Client: The target is the molybdopterin synthase sulfur carrier subunit: MKISILFFGMATDLVDSSSLEIELPNKITVASFKEFLVAEFPELQKMSSYAVAINESYATDDILIKENDVIAIIPPVSGG

The starting minibinder is: SEREAVDEFLRIFEFYLRALRREVRRLGDRRERRRAAERYERLMLHPFRRARRRVHSPRSARKLRFIFRLARRTFRRVAQ

Structure prediction before any mutation:
């Protein structure tokens, strides 16, 4: 299963990349995908929270990720 | 920088989203909520065009378009 990941804000710095294309063995939930990301990029644990959007719509943890999805990692905007 | 343009555009979206949510809480009528969402969609046009002029790489352009489409869909959903 091929997917694209877009990193925004500090997530870009923590992963040292603006975007990645990866292959997953099967459909997984957003919750499981977050676990996969932390395993691959341990520095992402420095973010206390972030939003996930799939194909230009915000997604909750129970939503399934499937073939050719574009997934955005969007940290919260700090109040300055 | 192109990263700054993308980050600024994301912050503008999040600012307008918070404003729309506050407005929608005051509006009891579905037609009024829909009109509010349409106004915020239009308000995103100028910032999007401004950001687009500062962004030349395909990856940054892809991220801008992702935010713009995310904003339009989110405004419509919030106003439902």
């Amino acid at each position: 299963m091929k997917i694209s990941i877009l990193f925004f804000g500090m997530a870009t710095d923590l992963v040292d990349s603006s975007s990645l294309e990866i292959e997953l063995p099967n459909k997984i939930t957003v919750a499981s995908f977050k676990e996969f990301l932390v395993a691959e990029f341990p520095e992402l644990q420095k973010m206390s929270s972030y939003a996930v959007a799939i194909n230009e719509s915000y997604a909750t943890d129970d939503i399934l990720i499937k073939e050719n999805d574009v997934i955005a990692i969007i940290p919260p905007v700090s109040g300055g | 920088s192109e990263r700054e343009a993308v980050d600024e555009f994301l912050r503008i979206f999040e600012f307008y989203l918070r404003a729309l949510r506050r407005e929608v809480r005051r509006l009891g009528d579905r037609r009024e909520r829909r009109r509010a969402a349409e106004r915020y969609e239009r308000l995103m046009l100028h910032p999007f065009r401004r950001a687009r002029r500062r962004v030349h790489s395909p990856r940054s352009a892809r991220k801008l378009r992702f935010i713009f489409r995310l904003a339009r869909r989110t405004f419509r959903r919030v106003a439902q």

Consultant: All structures and changes in binding here are predictions, not measurements.

Client: The first trial puts L70S/R73T into the binder's helix 3. L70 rests against target A53, E56, S57 and Y58, while R73 salt-bridges target E56 and hydrogen-bonds to the N55 backbone. What happens?

Consultant: Predicted affinity falls sharply, and no reliable binding pose emerges. The short polar side chains probably give up both nonpolar packing and a charge pair.

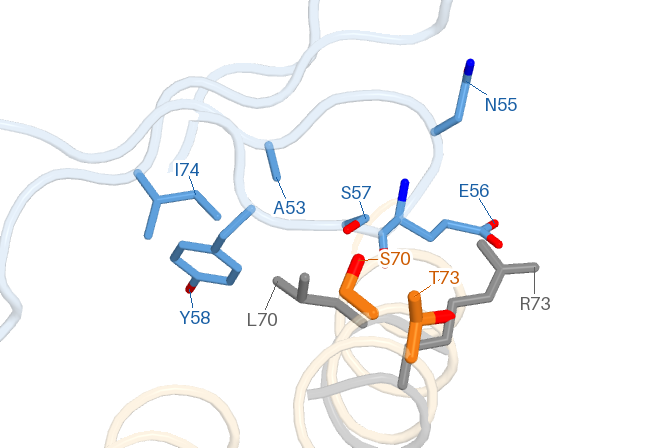
L70S/R73T near target A53, N55, E56, S57 and Y58, with old side chains gray, new ones orange and target residues blue. The close-ups each come from a single predicted structure, whose polar contacts are dashed; the text follows the consensus of the predictions, so the two can differ.

Client: What about K63V/R73Y? Besides R73, this replaces helix 3's K63, which touches target L6 and F8 and hydrogen-bonds to S18 and the F7 backbone.

Consultant: It badly underperforms the start in silico, with no dependable pose. Losing lysine's hydrogen bonds, arginine's salt bridge or both could be responsible.

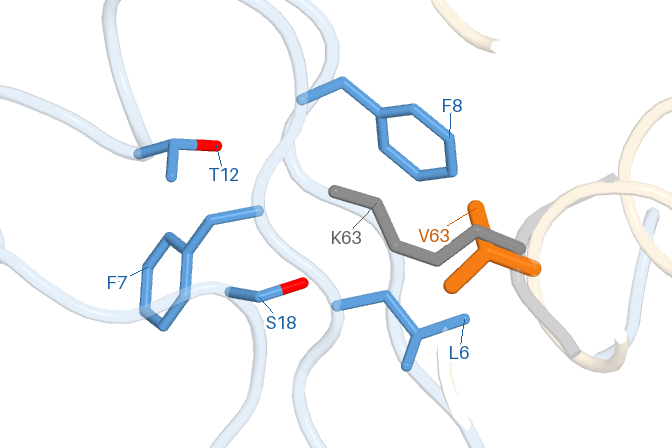
K63V overlaid on the earlier pose, near target L6, F7, F8 and S18.

Client: And R25A, at a helix 1 position with no lasting target contact?

Consultant: Predicted affinity rises, making this the running best. Alanine makes no lasting contact either, so the interface doesn't explain the gain.

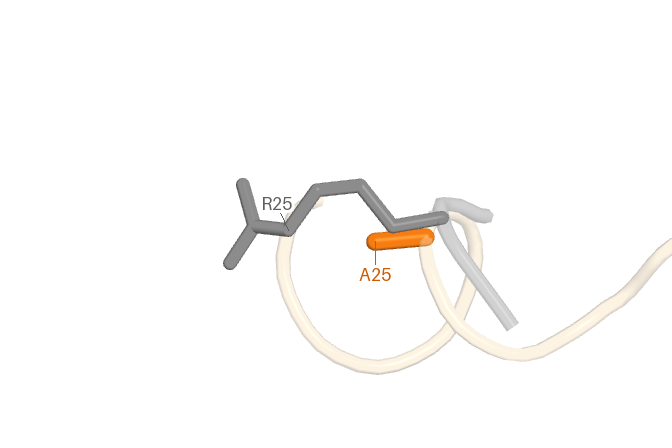
R25A, with no target residue nearby.

Client: Next is V6Y/L70K. In helix 1, V6 touches target F8, while L70 lies against target A53 and E56 through Y58.

Consultant: The pair falls far below the running best in predicted affinity, and its placement is uncertain. Tyrosine may crowd target F8, or lysine may bury a charge.

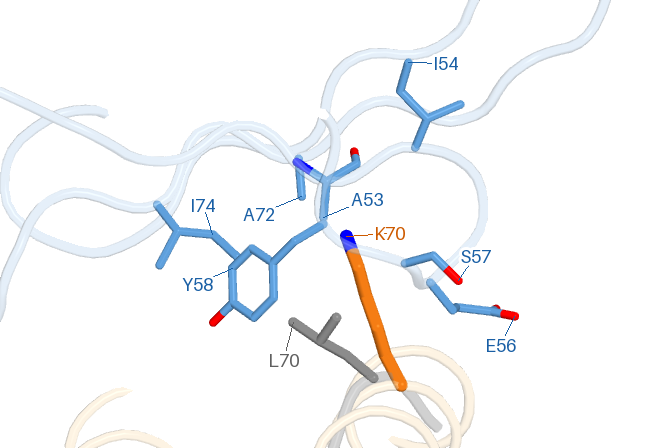
L70K overlaid on the earlier pose, near target A53, E56 and Y58.

Client: How does E14K/L70I fare? It replaces the same leucine and helix 1's E14, which touches target V77.

Consultant: It underperforms heavily in silico, without a convincing pose. Isoleucine stays nonpolar but branches nearer the backbone and may fit poorly; the charge reversal could also be responsible.

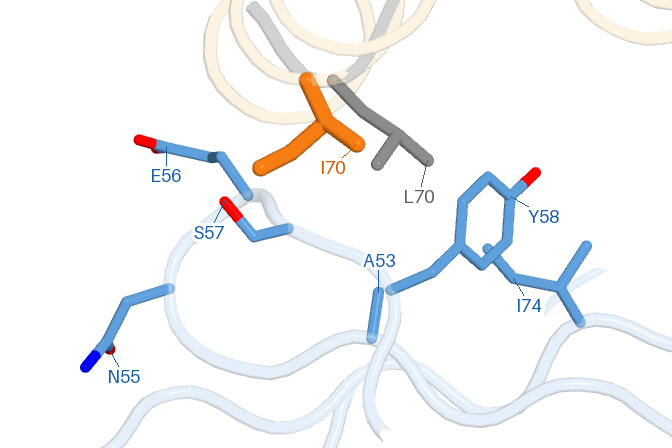
L70I overlaid on the earlier pose, near target A53, E56 and Y58.

Client: What does L10E/I67K do? L10 in helix 1 contacts target F8, I74 and V77, and I67 in helix 3 also meets F8.

Consultant: Predicted affinity drops steeply. E10 retains only target V77, K67 touches target F8 and I74, and binder F13 and R59 lose their contacts, although R3 gains packing against target G9. Charges probably suit this hydrophobic patch poorly.

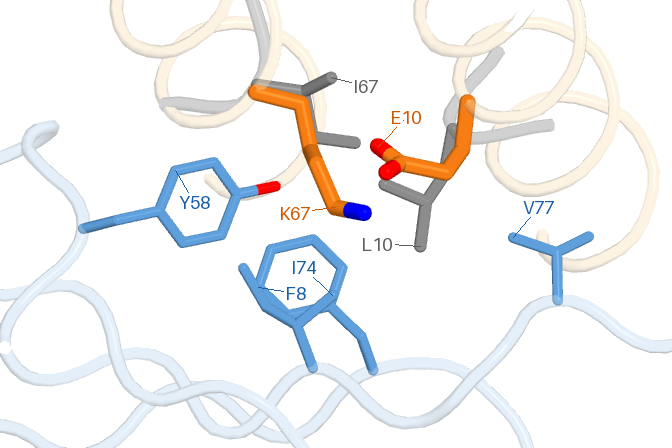
L10E/I67K near target F8, Y58, I74 and V77.

Client: And F66H? In helix 3, F66 nestles among target L6, A53, N55, E56, V70 and A72.

Consultant: There is a large fall in predicted affinity. Histidine keeps only target L6, E56 and A72, and binder L10, R62 and K63 each lose an interaction. The smaller, more polar ring seems to underfill the pocket.

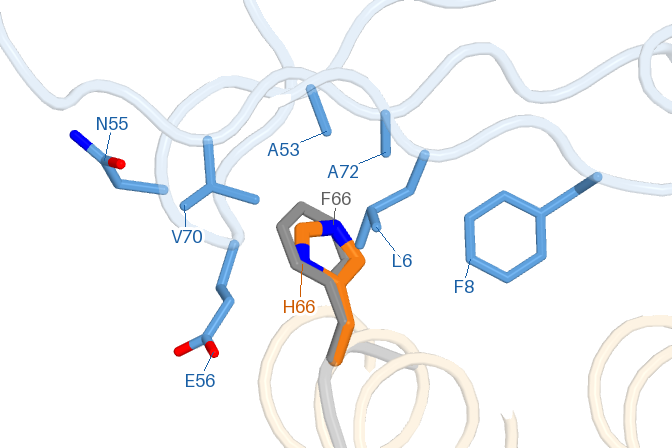
F66H among target L6, A53, N55, E56, V70 and A72.

Client: What about L70R alone, where leucine meets target A53 and E56 through Y58?

Consultant: In silico it underperforms by a wide margin, with no trustworthy pose. Despite the acidic target E56 nearby, this site apparently favors leucine's shape over a long, charged side chain.

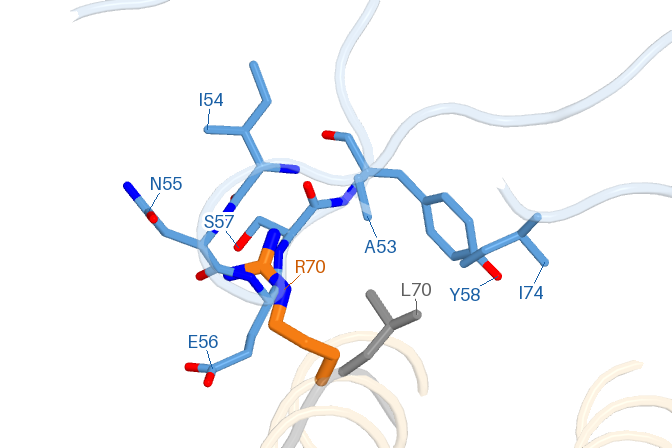
L70R overlaid on the earlier pose, near target A53, E56 and Y58.

Client: I67W/L70H replaces that leucine along with the isoleucine touching target F8. What follows?

Consultant: Predicted affinity falls a long way, and the binder finds no clear position. Tryptophan may be too bulky or histidine too polar; this trial cannot separate them.

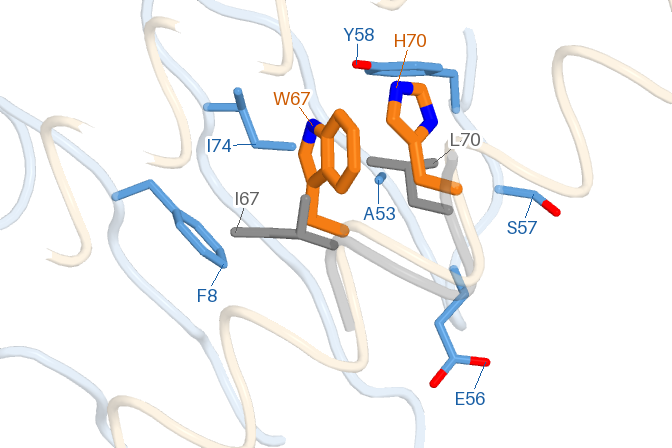
I67W/L70H overlaid on the earlier pose, near target F8, A53 and Y58.

Client: How about R73T alone, replacing the arginine that engages target N55 and E56?

Consultant: It underperforms in silico. Threonine touches only target S57, and the lost salt bridge and hydrogen bond are the likely cost. The setback is milder than with L70S/R73T, suggesting that L70S did harm of its own.

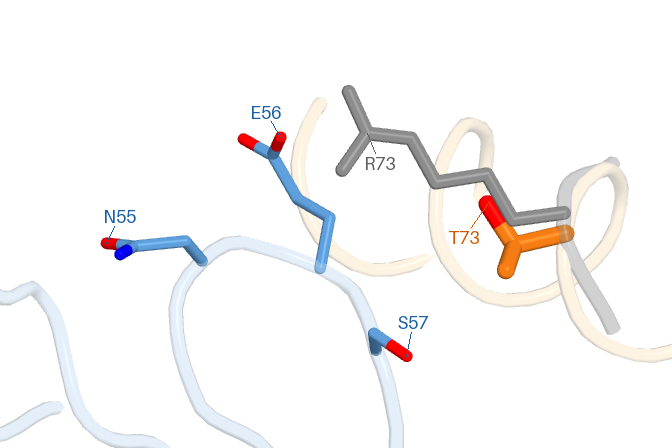
R73T near target N55, E56 and S57.

Client: Next is R59D/F66Y, in helix 3. R59 touches target S18 and hydrogen-bonds to S19, while F66 occupies the pocket around target L6 and V70.

Consultant: This outperforms in silico and becomes the running best. D59 hydrogen-bonds to both serines. Y66 keeps the ring's packing and adds hydrogen bonds to the target backbone at A53, N55, E56 and V70, though binder L70 loses touch with A53. The hydroxyl plausibly anchors the ring, but either replacement could supply the gain.

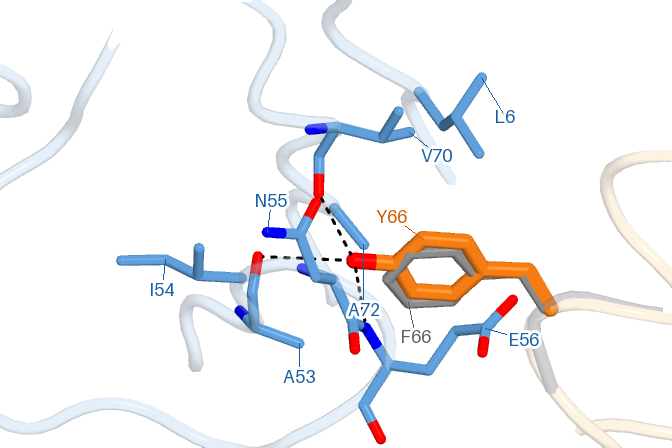
F66Y among target L6, A53, N55, E56, V70 and A72.

Client: And V6M/I67V, where both original residues touch target F8?

Consultant: Predicted affinity falls substantially. Both replacements still reach target F8, and binder R62 slips off target L6, which hardly explains so large a loss.

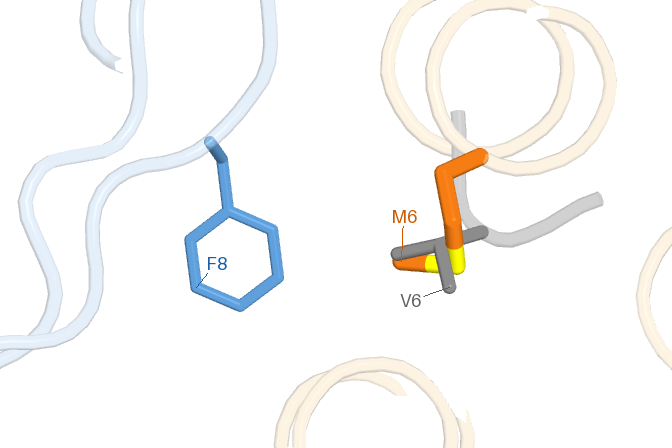
V6M beside target F8.

Client: What of V6F/K63T? Both old residues contact target F8, and K63 hydrogen-bonds to target F7 and S18.

Consultant: The variant greatly underperforms in silico and lacks a reliable pose. Threonine is probably too short for lysine's bonds, and phenylalanine may crowd the interface.

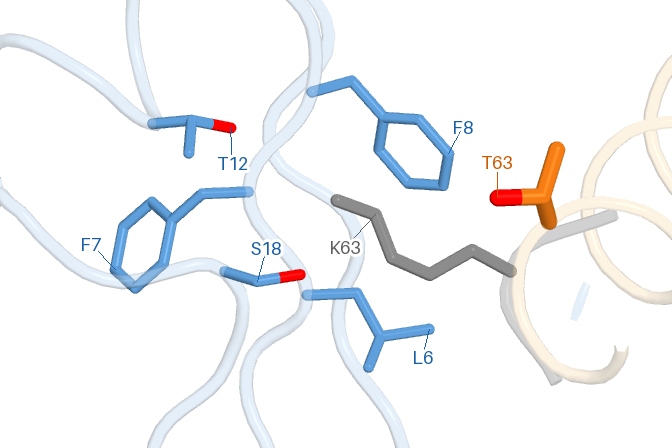
K63T overlaid on the earlier pose, near target F7, F8 and S18.

Client: R26G changes a helix 1 residue without persistent target contacts. Does it matter?

Consultant: Predicted affinity is essentially unchanged, so the running best keeps R26. Glycine also stays clear of the target, which probably explains the indifference.

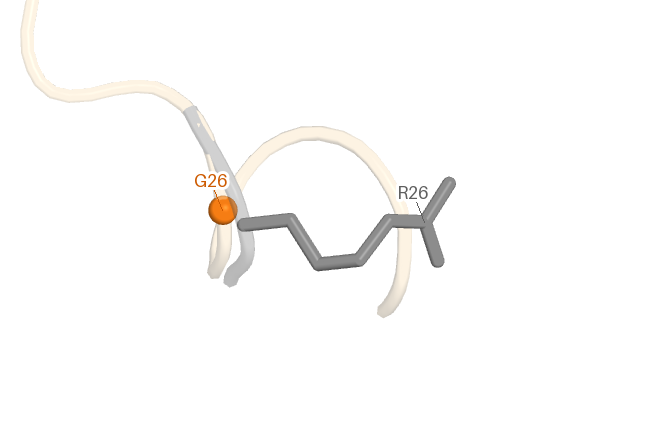
R26G, with no target residue nearby.

Client: How does K63R/R73K do? K63 bonds to target F7 and S18, and R73 to target N55 and E56.

Consultant: Although both charges survive, predicted affinity falls sharply. K73 preserves arginine's contacts, while R63 still touches target S18 but no longer hydrogen-bonds to it. Precise geometry may matter, though neither replacement is isolated.

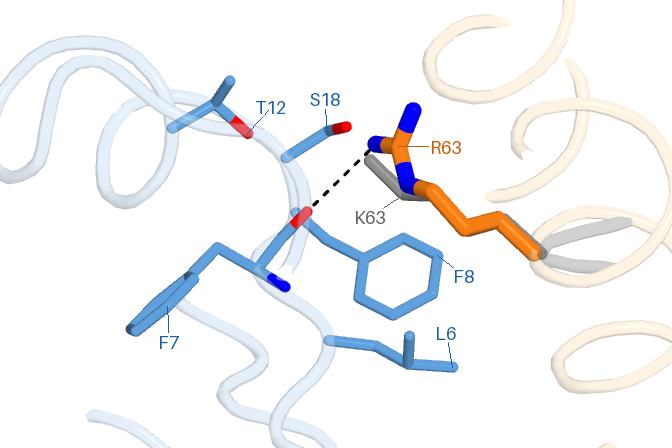
K63R near target L6, F7, F8 and S18.

Client: And K63M/L70M, replacing that lysine and the leucine against target E56, S57 and Y58?

Consultant: It underperforms severely in silico. The binder shifts: M63 meets target F8, I74 and P75 without hydrogen bonds, and M70 adds target A53 and I74. Helix 1 leaves target F8 and gains contacts at P76 and V77. Lysine's bonds may help hold the binder in register.

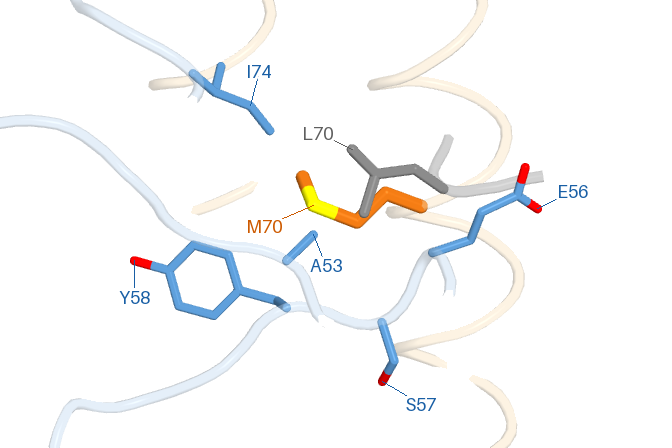
L70M near target A53, E56, S57, Y58 and I74.

Client: What about E14Q/R18G in helix 1? E14 touches target V77, while R18 has no stable contact.

Consultant: Predicted affinity rises, giving a new running best. Q14 keeps target V77 and hydrogen-bonds to the P75 backbone, binder D7 gains a bond to the target's G9 backbone, and G18 has no stable contact. Glutamine can donate a hydrogen bond where charged glutamate cannot, which may help, but R18G could contribute too.

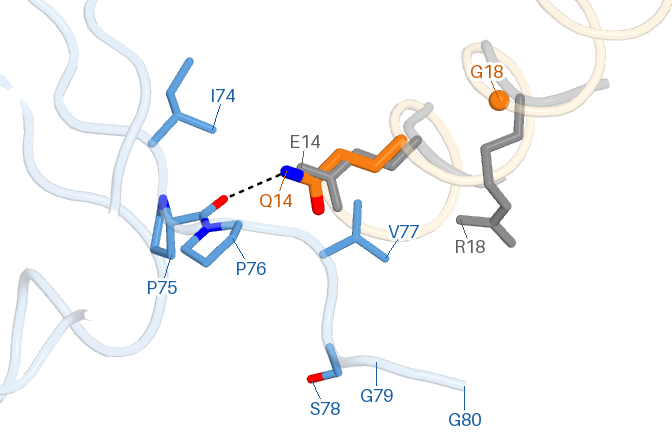
E14Q/R18G near target P75, P76 and V77.

Client: And I67V alone, at the contact with target F8?

Consultant: Predicted affinity holds level, and the running best keeps I67. Valine still reaches target F8, which suggests that V6M drove the earlier paired loss, albeit in a different background.

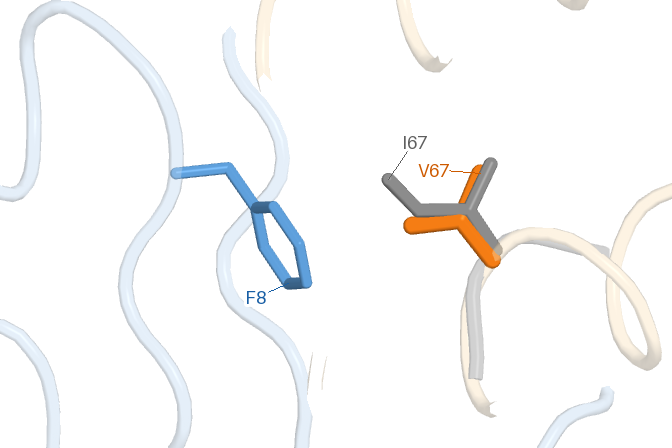
I67V beside target F8.

Client: Which design is best overall?

Consultant: The one carrying E14Q/R18G/R25A/R59D/F66Y, which far outperforms the start in silico and has a confidently predicted interface: SEREAVDEFLRIFQFYLGALRREVARLGDRRERRRAAERYERLMLHPFRRARRRVHSPDSARKLRYIFRLARRTFRRVAQ

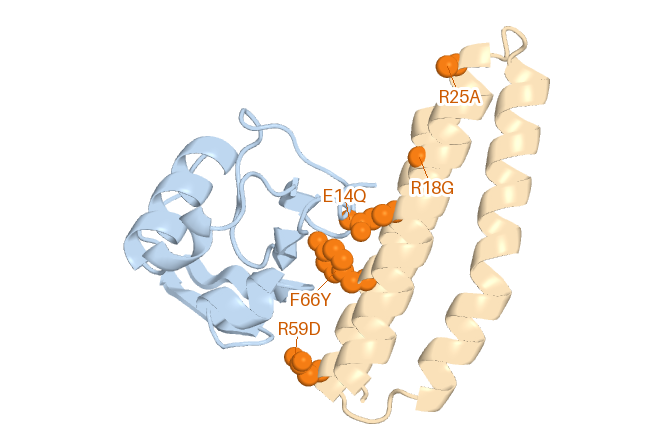
The final complex, with the target pale blue, the binder pale orange and side chains changed from the start as orange spheres.

Client: What does this target want from a binder?

Consultant: The predictions favor compact nonpolar residues around target F8: binder V6, L10, and isoleucine or valine at 67. They favor a large aromatic ring at binder position 66, where tyrosine also bonds to the target backbone, and leucine at 70, which joins binder F13 and T74 against target Y58.

Around that core, they favor binder K63 for target F7 and S18, R69 and R73 for target E56, and R3 for target D13. Binder D59 and Q14 add hydrogen bonds, though, like Y66, each arrives in a paired replacement.

They disfavor charges in the hydrophobic patch, histidine at binder position 66, threonine at 73 and probably extra bulk at 6. Every variant replacing binder K63 or L70 loses much predicted affinity, even with similar chemistry, although most carry a second replacement.